# Side-chain changes in a minibinder against a CopY family regulator

The starting design was a 78-residue minibinder that laid its first and third helices against a helical surface of the target, a CopY family transcriptional regulator from Actinomycetes.

Target sequence: MSAEPVGSAHGYIRSRADYLTRLRRIEGQARGLQRMVEEDQYCIDILTQVSAMTKALQAVALGLLADHIGHCVVNAAAAGDSAEAQAKLTEANEAIARLVRS

Starting design: SGNEEVARDHKENLRELIEFSKDNDPEVAERLRALLARLNAGPATPAELIEIQMDIMRLMEIYFIREHERRRREGRGR

This is the structural model for those sequences.
Amino acid sequence: MSAEPVGSAHGYIRSRADYLTRLRRIEGQARGLQRMVEEDQYCIDILTQVSAMTKALQAVALGLLADHIGHCVVNAAAAGDSAEAQAKLTEANEAIARLVRS
Amino acid sequence: SGNEEVARDHKENLRELIEFSKDNDPEVAERLRALLARLNAGPATPAELIEIQMDIMRLMEIYFIREHERRRREGRGR
Repeated sequence: MSAEPVGSAHGYIRSRADYLTRLRRIEGQARGLQRMVEEDQYCIDILTQVSAMTKALQAVALGLLADHIGHCVVNAAAAGDSAEAQAKLTEANEAIARLVRS
Repeated sequence: SGNEEVARDHKENLRELIEFSKDNDPEVAERLRALLARLNAGPATPAELIEIQMDIMRLMEIYFIREHERRRREGRGR
């Protein structure tokens, strides 16, 4: 467990701590949602909070996907495997489309 | 060629994402349009296709971060 150097890779994980911070916020939102349900708050307000949590999870998923794809593509390019790099870009496009529609 | 196929896939994805984002986040939509314009301007190298893919993913991450904040404020305020 070492500190990430400043100016490390642009195309993937800058900080695990950033993802954990965002996930902890989502966890807090879930606890708030539990309280809203117990208090019988207006259902549209509850649905709006569910939507917010979904967007937060989608953002984390896209960040993690971008880090993963960037790493895979860099490795394929370093190995001189242009067909593998192209296949990974196709996978990324398909994954983005599925995530956006979810 | 493989590069032409990837570029075509990028263009199709960009068109869909522009439509998806334009009403809720016109700034992200405009940046996506700039990427599409780069691809339409001529053949892309493999390095350019990688760069564009990373930019697309980061723009969509920004989109959902902003949507999260907007939805959170709406639920909090009502």

Binder helix 1 ran along the target from Gln86 to Arg101, mixing polar and hydrophobic contacts. Helix 3 covered a nonpolar stretch that included the target's Leu89, Ala66 and Leu62, then continued to Ala52. All structures here were computed, and every binding outcome is a prediction drawn from a modelled interface rather than a measurement.

## 1. Histidine 68 to valine

Changing histidine 68 to valine yielded a looser predicted binder. On helix 3, the histidine had rested against the target's Ala52, Lys55 and Ala56, whereas the mutant could not be placed reliably on the target. Valine was probably too short to fill in for the ring.

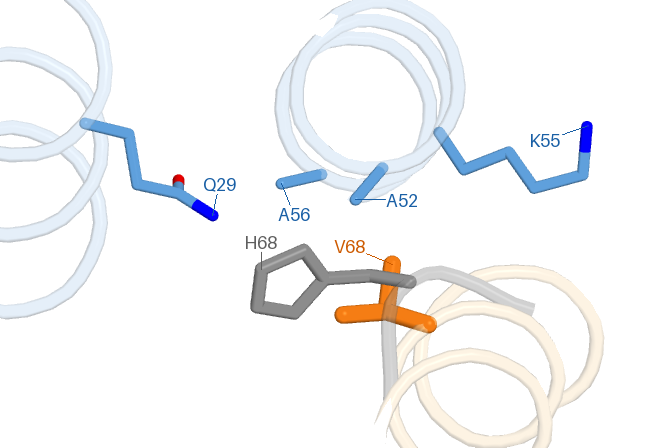
Histidine 68 to valine, with the old side chain gray, the new one orange, and target residues Gln29, Ala52, Lys55 and Ala56 blue. In every panel, a dashed line is a polar contact in that particular model; only those that persist from model to model count as bonds in the text.

## 2. Arginine 71 to lysine

When the binder took on arginine 71 to lysine, the result was essentially no change in predicted binding. Both long, positive side chains leaned on the target's Ala52, and the starting design remained the running best.

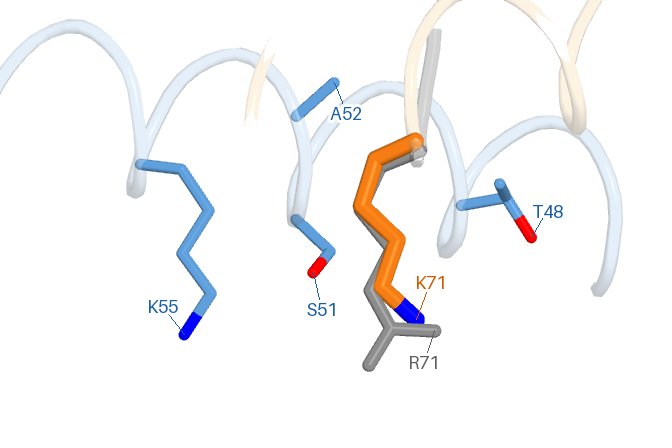
Arginine 71 to lysine, beside target Thr48, Ser51, Ala52 and Lys55.

## 3. Methionine 60 to isoleucine

With methionine 60 changed to isoleucine, modelled binding held steady. Either residue reached the target's Leu62 from helix 3, suggesting that this hydrophobic contact tolerated a branched shape. Methionine stayed.

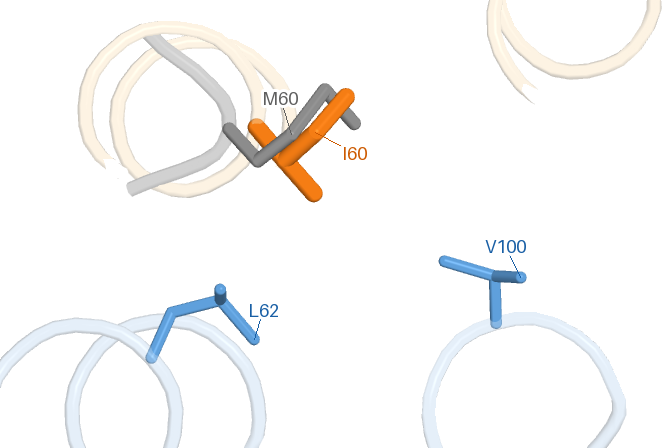
Methionine 60 to isoleucine, near target Leu62 and Val100.

## 4. Phenylalanine 64 to glutamine

For phenylalanine 64 to glutamine, the computed verdict was a loss. The ring had sat among the target's Lys55, Gln58, Ala59 and Leu62, and without it the binder's placement became uncertain. A polar amide was presumably a poor substitute for that broad nonpolar surface.

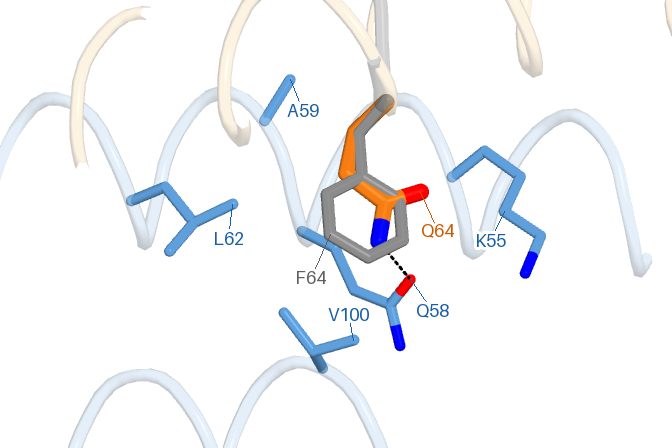
Phenylalanine 64 to glutamine, among target Lys55, Gln58, Ala59 and Leu62.

## 5. Isoleucine 65 to methionine

When isoleucine 65 to methionine was introduced, the prediction was no real change. Both side chains only grazed the target's Arg22 and Ala59, as befits a position at the rim of the interface. Isoleucine was retained.

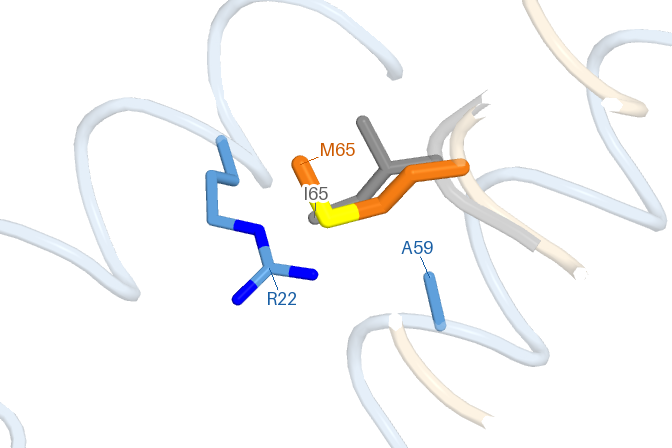
Isoleucine 65 to methionine, near target Arg22 and Ala59.

## 6. Leucine 49 to asparagine

Leucine 49 to asparagine yielded a mutant predicted to be about equivalent to the running best. Neither residue did more than brush the target's Leu89. Binder Asn13 picked up a contact with target Asn93, to no evident benefit, and the change was not kept.

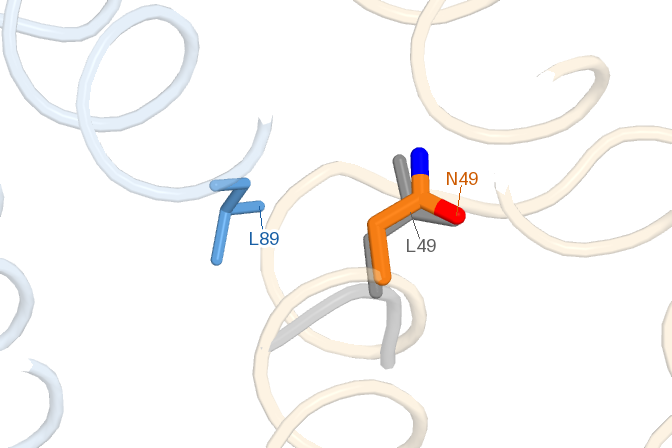
Leucine 49 to asparagine, beside target Leu89.

## 7. Glutamate 61 to serine and arginine 78 to histidine

When the binder took on glutamate 61 to serine and arginine 78 to histidine, the result was a large predicted loss, with no dependable model of the complex. Glu61 on helix 3 had formed a salt bridge with target Arg22 and lain against Ala59, while Arg78 in the binder's tail had hardly reached target Asp45. That made position 61 the likelier cause, though neither change was tried alone.

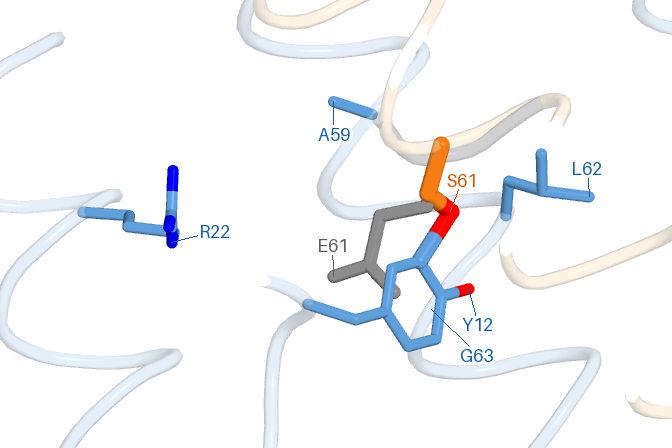
Glutamate 61 to serine, with target Arg22, Ala59, Leu62 and Gly63.

## 8. Glutamate 16 to arginine and arginine 71 to leucine

With glutamate 16 changed to arginine and arginine 71 to leucine, predicted binding improved greatly, and this mutant became the running best. Where Arg71 had met only the target's Ala52, Leu71 nestled among Thr48, Ser51, Ala52 and Lys55 and made a backbone hydrogen bond to Gln49. On helix 1, binder Asp9 gained contact with target Asn93, and binder Asn13 hydrogen-bonded to that residue's backbone.

Position 16, however, traded a salt bridge with target Arg101 for two positive charges close together. The leucine's snug fit therefore looked the better explanation, but the credit could not be separated, and both changes were carried forward.

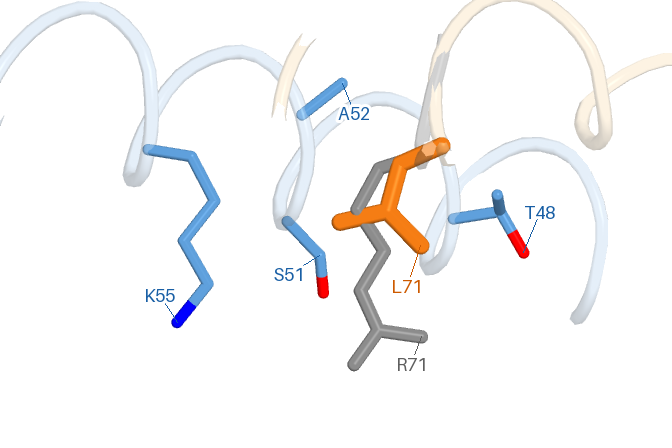
Arginine 71 to leucine, among target Thr48, Ser51, Ala52 and Lys55.

## 9. Glutamate 61 to arginine

For glutamate 61 to arginine, the computed verdict was neutral. Arginine kept the contact with target Ala59 but replaced the salt bridge to Arg22 with a like-charge pairing. A long, flexible side chain may have mattered more here than its charge. Glutamate stayed.

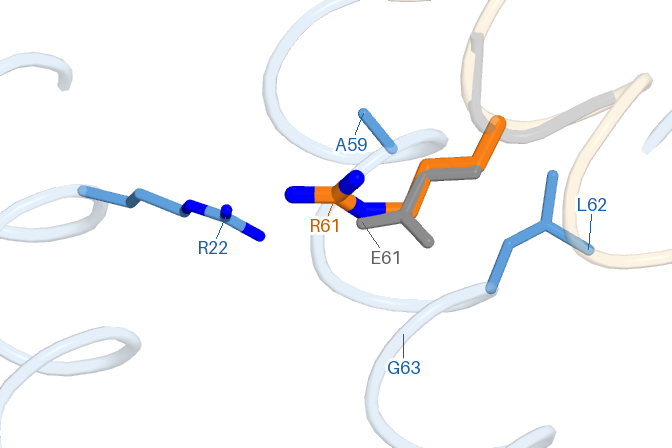
Glutamate 61 to arginine, near target Arg22, Ala59, Leu62 and Gly63.

## 10. Valine 6 to phenylalanine

When valine 6 to phenylalanine was introduced, predicted binding was impaired. The ring still met target Leu89 and also reached Thr90, but binder Asp9 lost its contact with target Asn93, and binder Asn13 lost its bond to that residue's backbone. The extra bulk may have nudged helix 1 out of place.

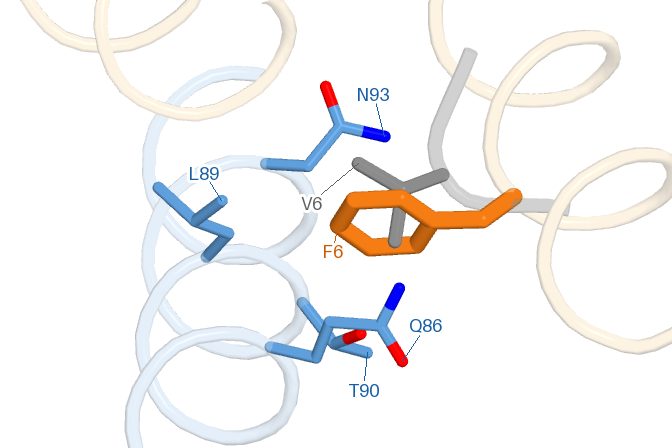
Valine 6 to phenylalanine, beside target Gln86, Leu89, Thr90 and Asn93.

## 11. Methionine 57 to isoleucine

Methionine 57 to isoleucine yielded a predicted match for the running best and was not kept. From the middle of helix 3, isoleucine still touched the target's Leu65, Ala66 and Ile96, exchanging Ile69 for Leu62. Binder Gln53 left target Ala92 but gained hydrogen bonds to Asn93 and the Leu89 backbone. These trades apparently cancelled out.

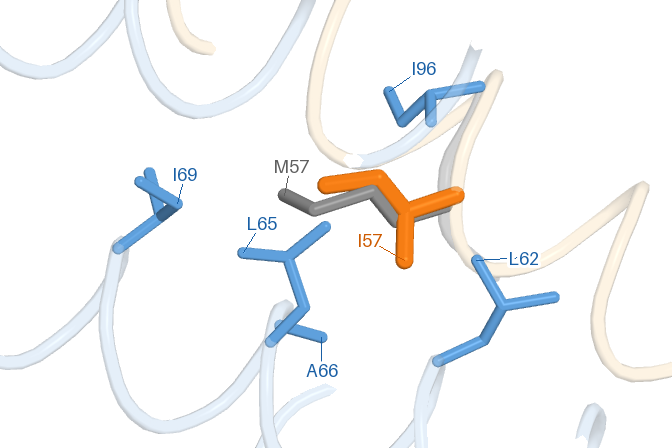
Methionine 57 to isoleucine, among target Leu62, Leu65, Ala66, Ile69 and Ile96.

## 12. Glutamate 67 to glutamine

When the binder took on glutamate 67 to glutamine, computed binding was about the same, so glutamate remained. Both residues lay against target Lys55, suggesting that the negative charge added little. Binder Asp9 slipped off target Asn93 without a clear cost.

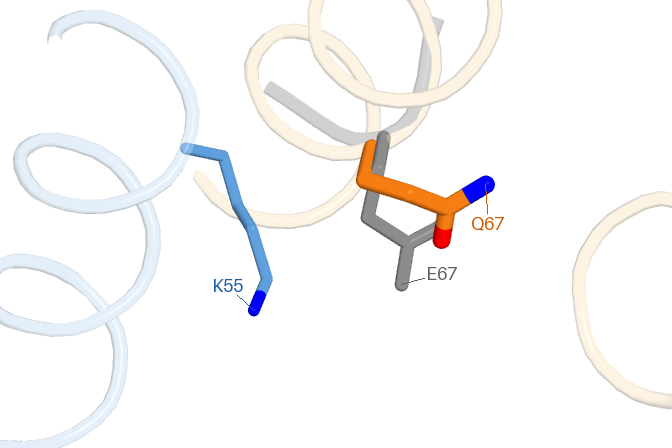
Glutamate 67 to glutamine, beside target Lys55.

## 13. Methionine 57 to glutamine

With methionine 57 changed to glutamine, modelled binding weakened. Glutamine retained the target's Ala66 and Ile96 but lost Leu65 and Ile69. Since isoleucine had been tolerated, this patch seemed to need hydrophobic character more than one exact shape.

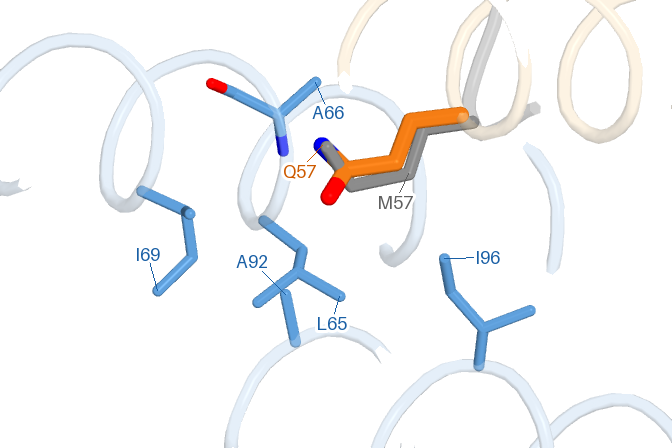
Methionine 57 to glutamine, among target Leu65, Ala66, Ile69 and Ile96.

## 14. Aspartate 9 to glutamine

For aspartate 9 to glutamine, the computed verdict was a gain, making this the running best. Aspartate had touched only the target's Asn93. Glutamine kept that contact while also resting against Thr90 and hydrogen-bonding to it. Its extra carbon probably brought the amide within reach of this polar patch.

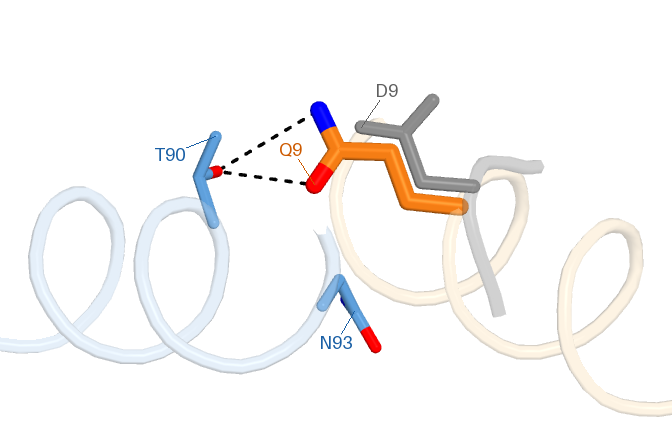
Aspartate 9 to glutamine, beside target Thr90 and Asn93.

## 15. Leucine 71 to tyrosine

When leucine 71 to tyrosine was introduced, the prediction was weaker binding. Tyrosine kept the target's Ser51, Ala52 and Lys55 but gave up Thr48 and the backbone hydrogen bond to Gln49. The site appeared to suit a compact aliphatic group better than a large ring.

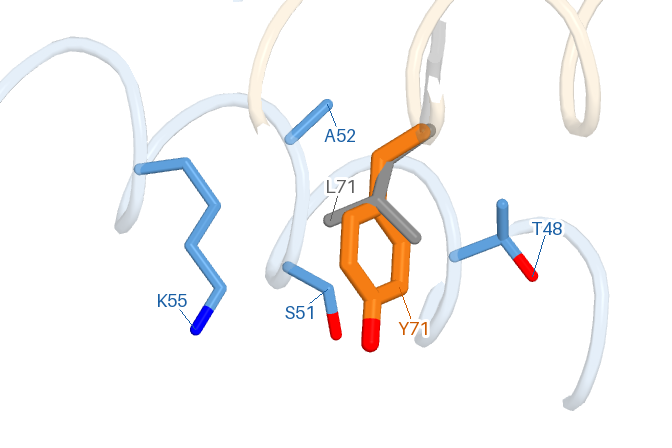
Leucine 71 to tyrosine, among target Thr48, Ser51, Ala52 and Lys55.

## 16. Glutamate 61 to tyrosine

Glutamate 61 to tyrosine yielded a far looser predicted binder. In the running best, glutamate formed salt bridges with target Arg14 and Arg22. Tyrosine instead hydrogen-bonded to Arg22 and pressed against Ala59 and Gly63. The binder shifted, and its Leu71 lost the backbone bond to target Gln49. As arginine had been tolerated here, rigid bulk was a likelier cause than the missing negative charge.

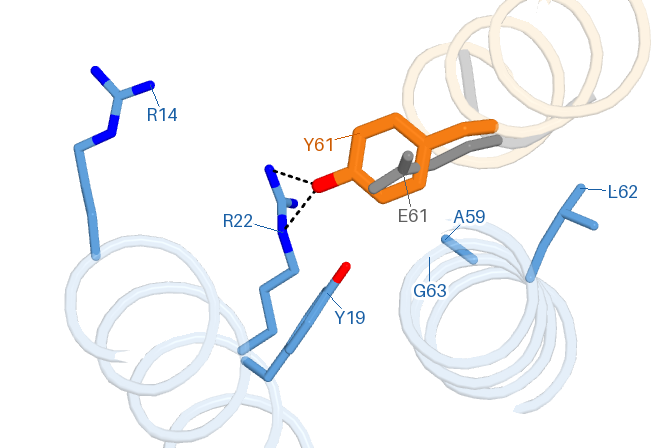
Glutamate 61 to tyrosine, with target Arg14, Arg22, Ala59 and Gly63.

## 17. Valine 6 to tyrosine

When the binder took on valine 6 to tyrosine, the result was a large loss of predicted binding. Valine had fitted against the target's Gln86 and Leu89, while tyrosine merely skimmed Gln86 and Thr90. Binder Gln9 lost its hold on target Thr90, and binder Asn13 its bond to the target's Asn93 backbone. A new backbone hydrogen bond from binder Arg72 to target Gln49 did not compensate. Like phenylalanine, tyrosine seemed too large for helix 1 to sit closely.

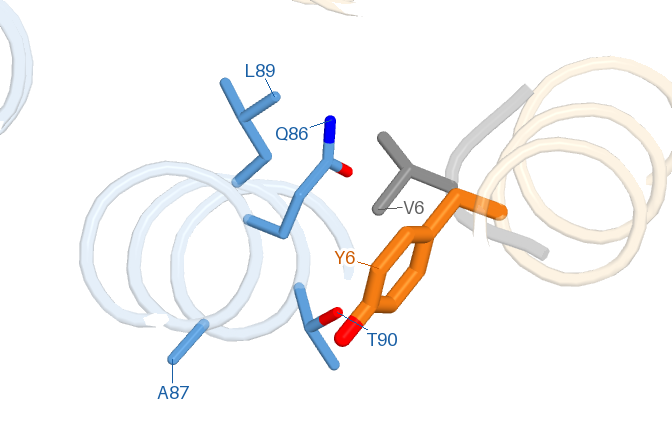
Valine 6 to tyrosine, near target Gln86, Ala87, Leu89 and Thr90.

## 18. Asparagine 3 to threonine

With asparagine 3 changed to threonine, predicted binding weakened. Both residues hydrogen-bonded to target Gln86 from the start of helix 1, and binder Arg58 even gained contact with target Gly11, including a bond to its backbone. The contacts did not explain this loss.

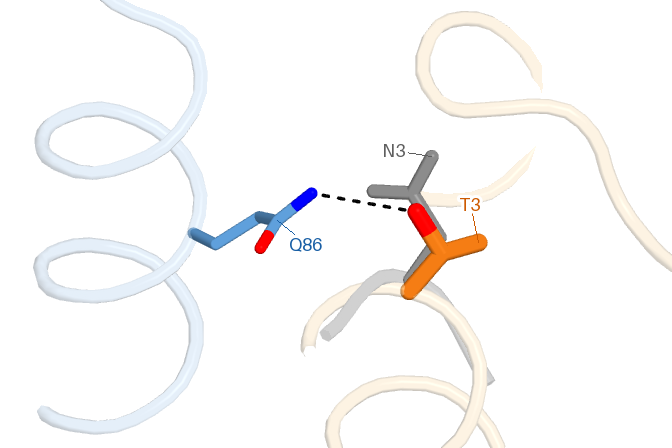
Asparagine 3 to threonine, beside target Gln86.

## 19. Proline 46 to leucine

For proline 46 to leucine, the computed verdict was a gain, and the change was kept. Proline, at the start of helix 3, had made no consistent contact with the target. Leucine reached the target's Ser82 and Ala85, probably helping by covering these small residues and extending the interface.

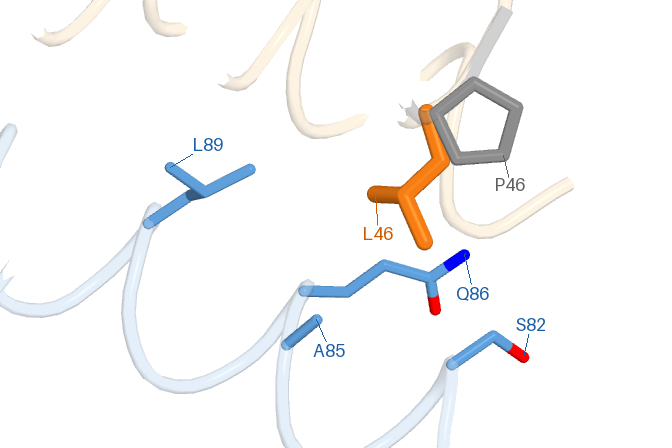
Proline 46 to leucine, near target Ser82, Ala85, Gln86 and Leu89.

## The overall best and what the target wants

The best design combined glutamate 16 to arginine, arginine 71 to leucine, aspartate 9 to glutamine and proline 46 to leucine. It was predicted to bind far better than the start, with a confidently modelled interface.

Final design: SGNEEVARQHKENLRRLIEFSKDNDPEVAERLRALLARLNAGPATLAELIEIQMDIMRLMEIYFIREHERLRREGRGR

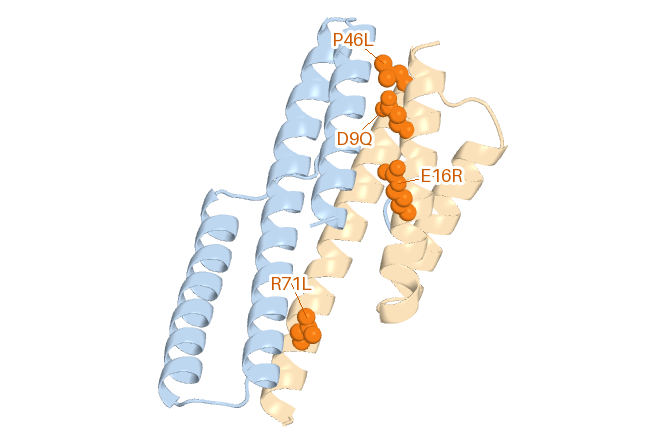
The final complex, with the target pale blue, the binder pale orange and the side chains that differ from the start as orange spheres.

On binder helix 3, the predictions favored a long, mostly nonpolar face. It ran from Leu46, through methionine or isoleucine at 57 and 60, to the rings of Phe64 and His68 over the target's Ala52 to Leu62 stretch. It ended in Leu71 beside target Thr48, although that residue's gain over arginine was seen only together with binder Arg16. Position 61 accepted a long, flexible side chain of either charge, and the changes tried at 49, 65 and 67 mattered little.

On helix 1, the predictions favored Asn3, a small hydrophobic residue at 6, and hydrogen-bonding side chains facing the target's Thr90 and Asn93, supplied by binder Gln9, His10 and Asn13. They argued against aromatic bulk at 6, 61 and 71, glutamine at the hydrophobic positions 57 and 64, valine at 68, threonine at 3 and, less certainly, serine at 61.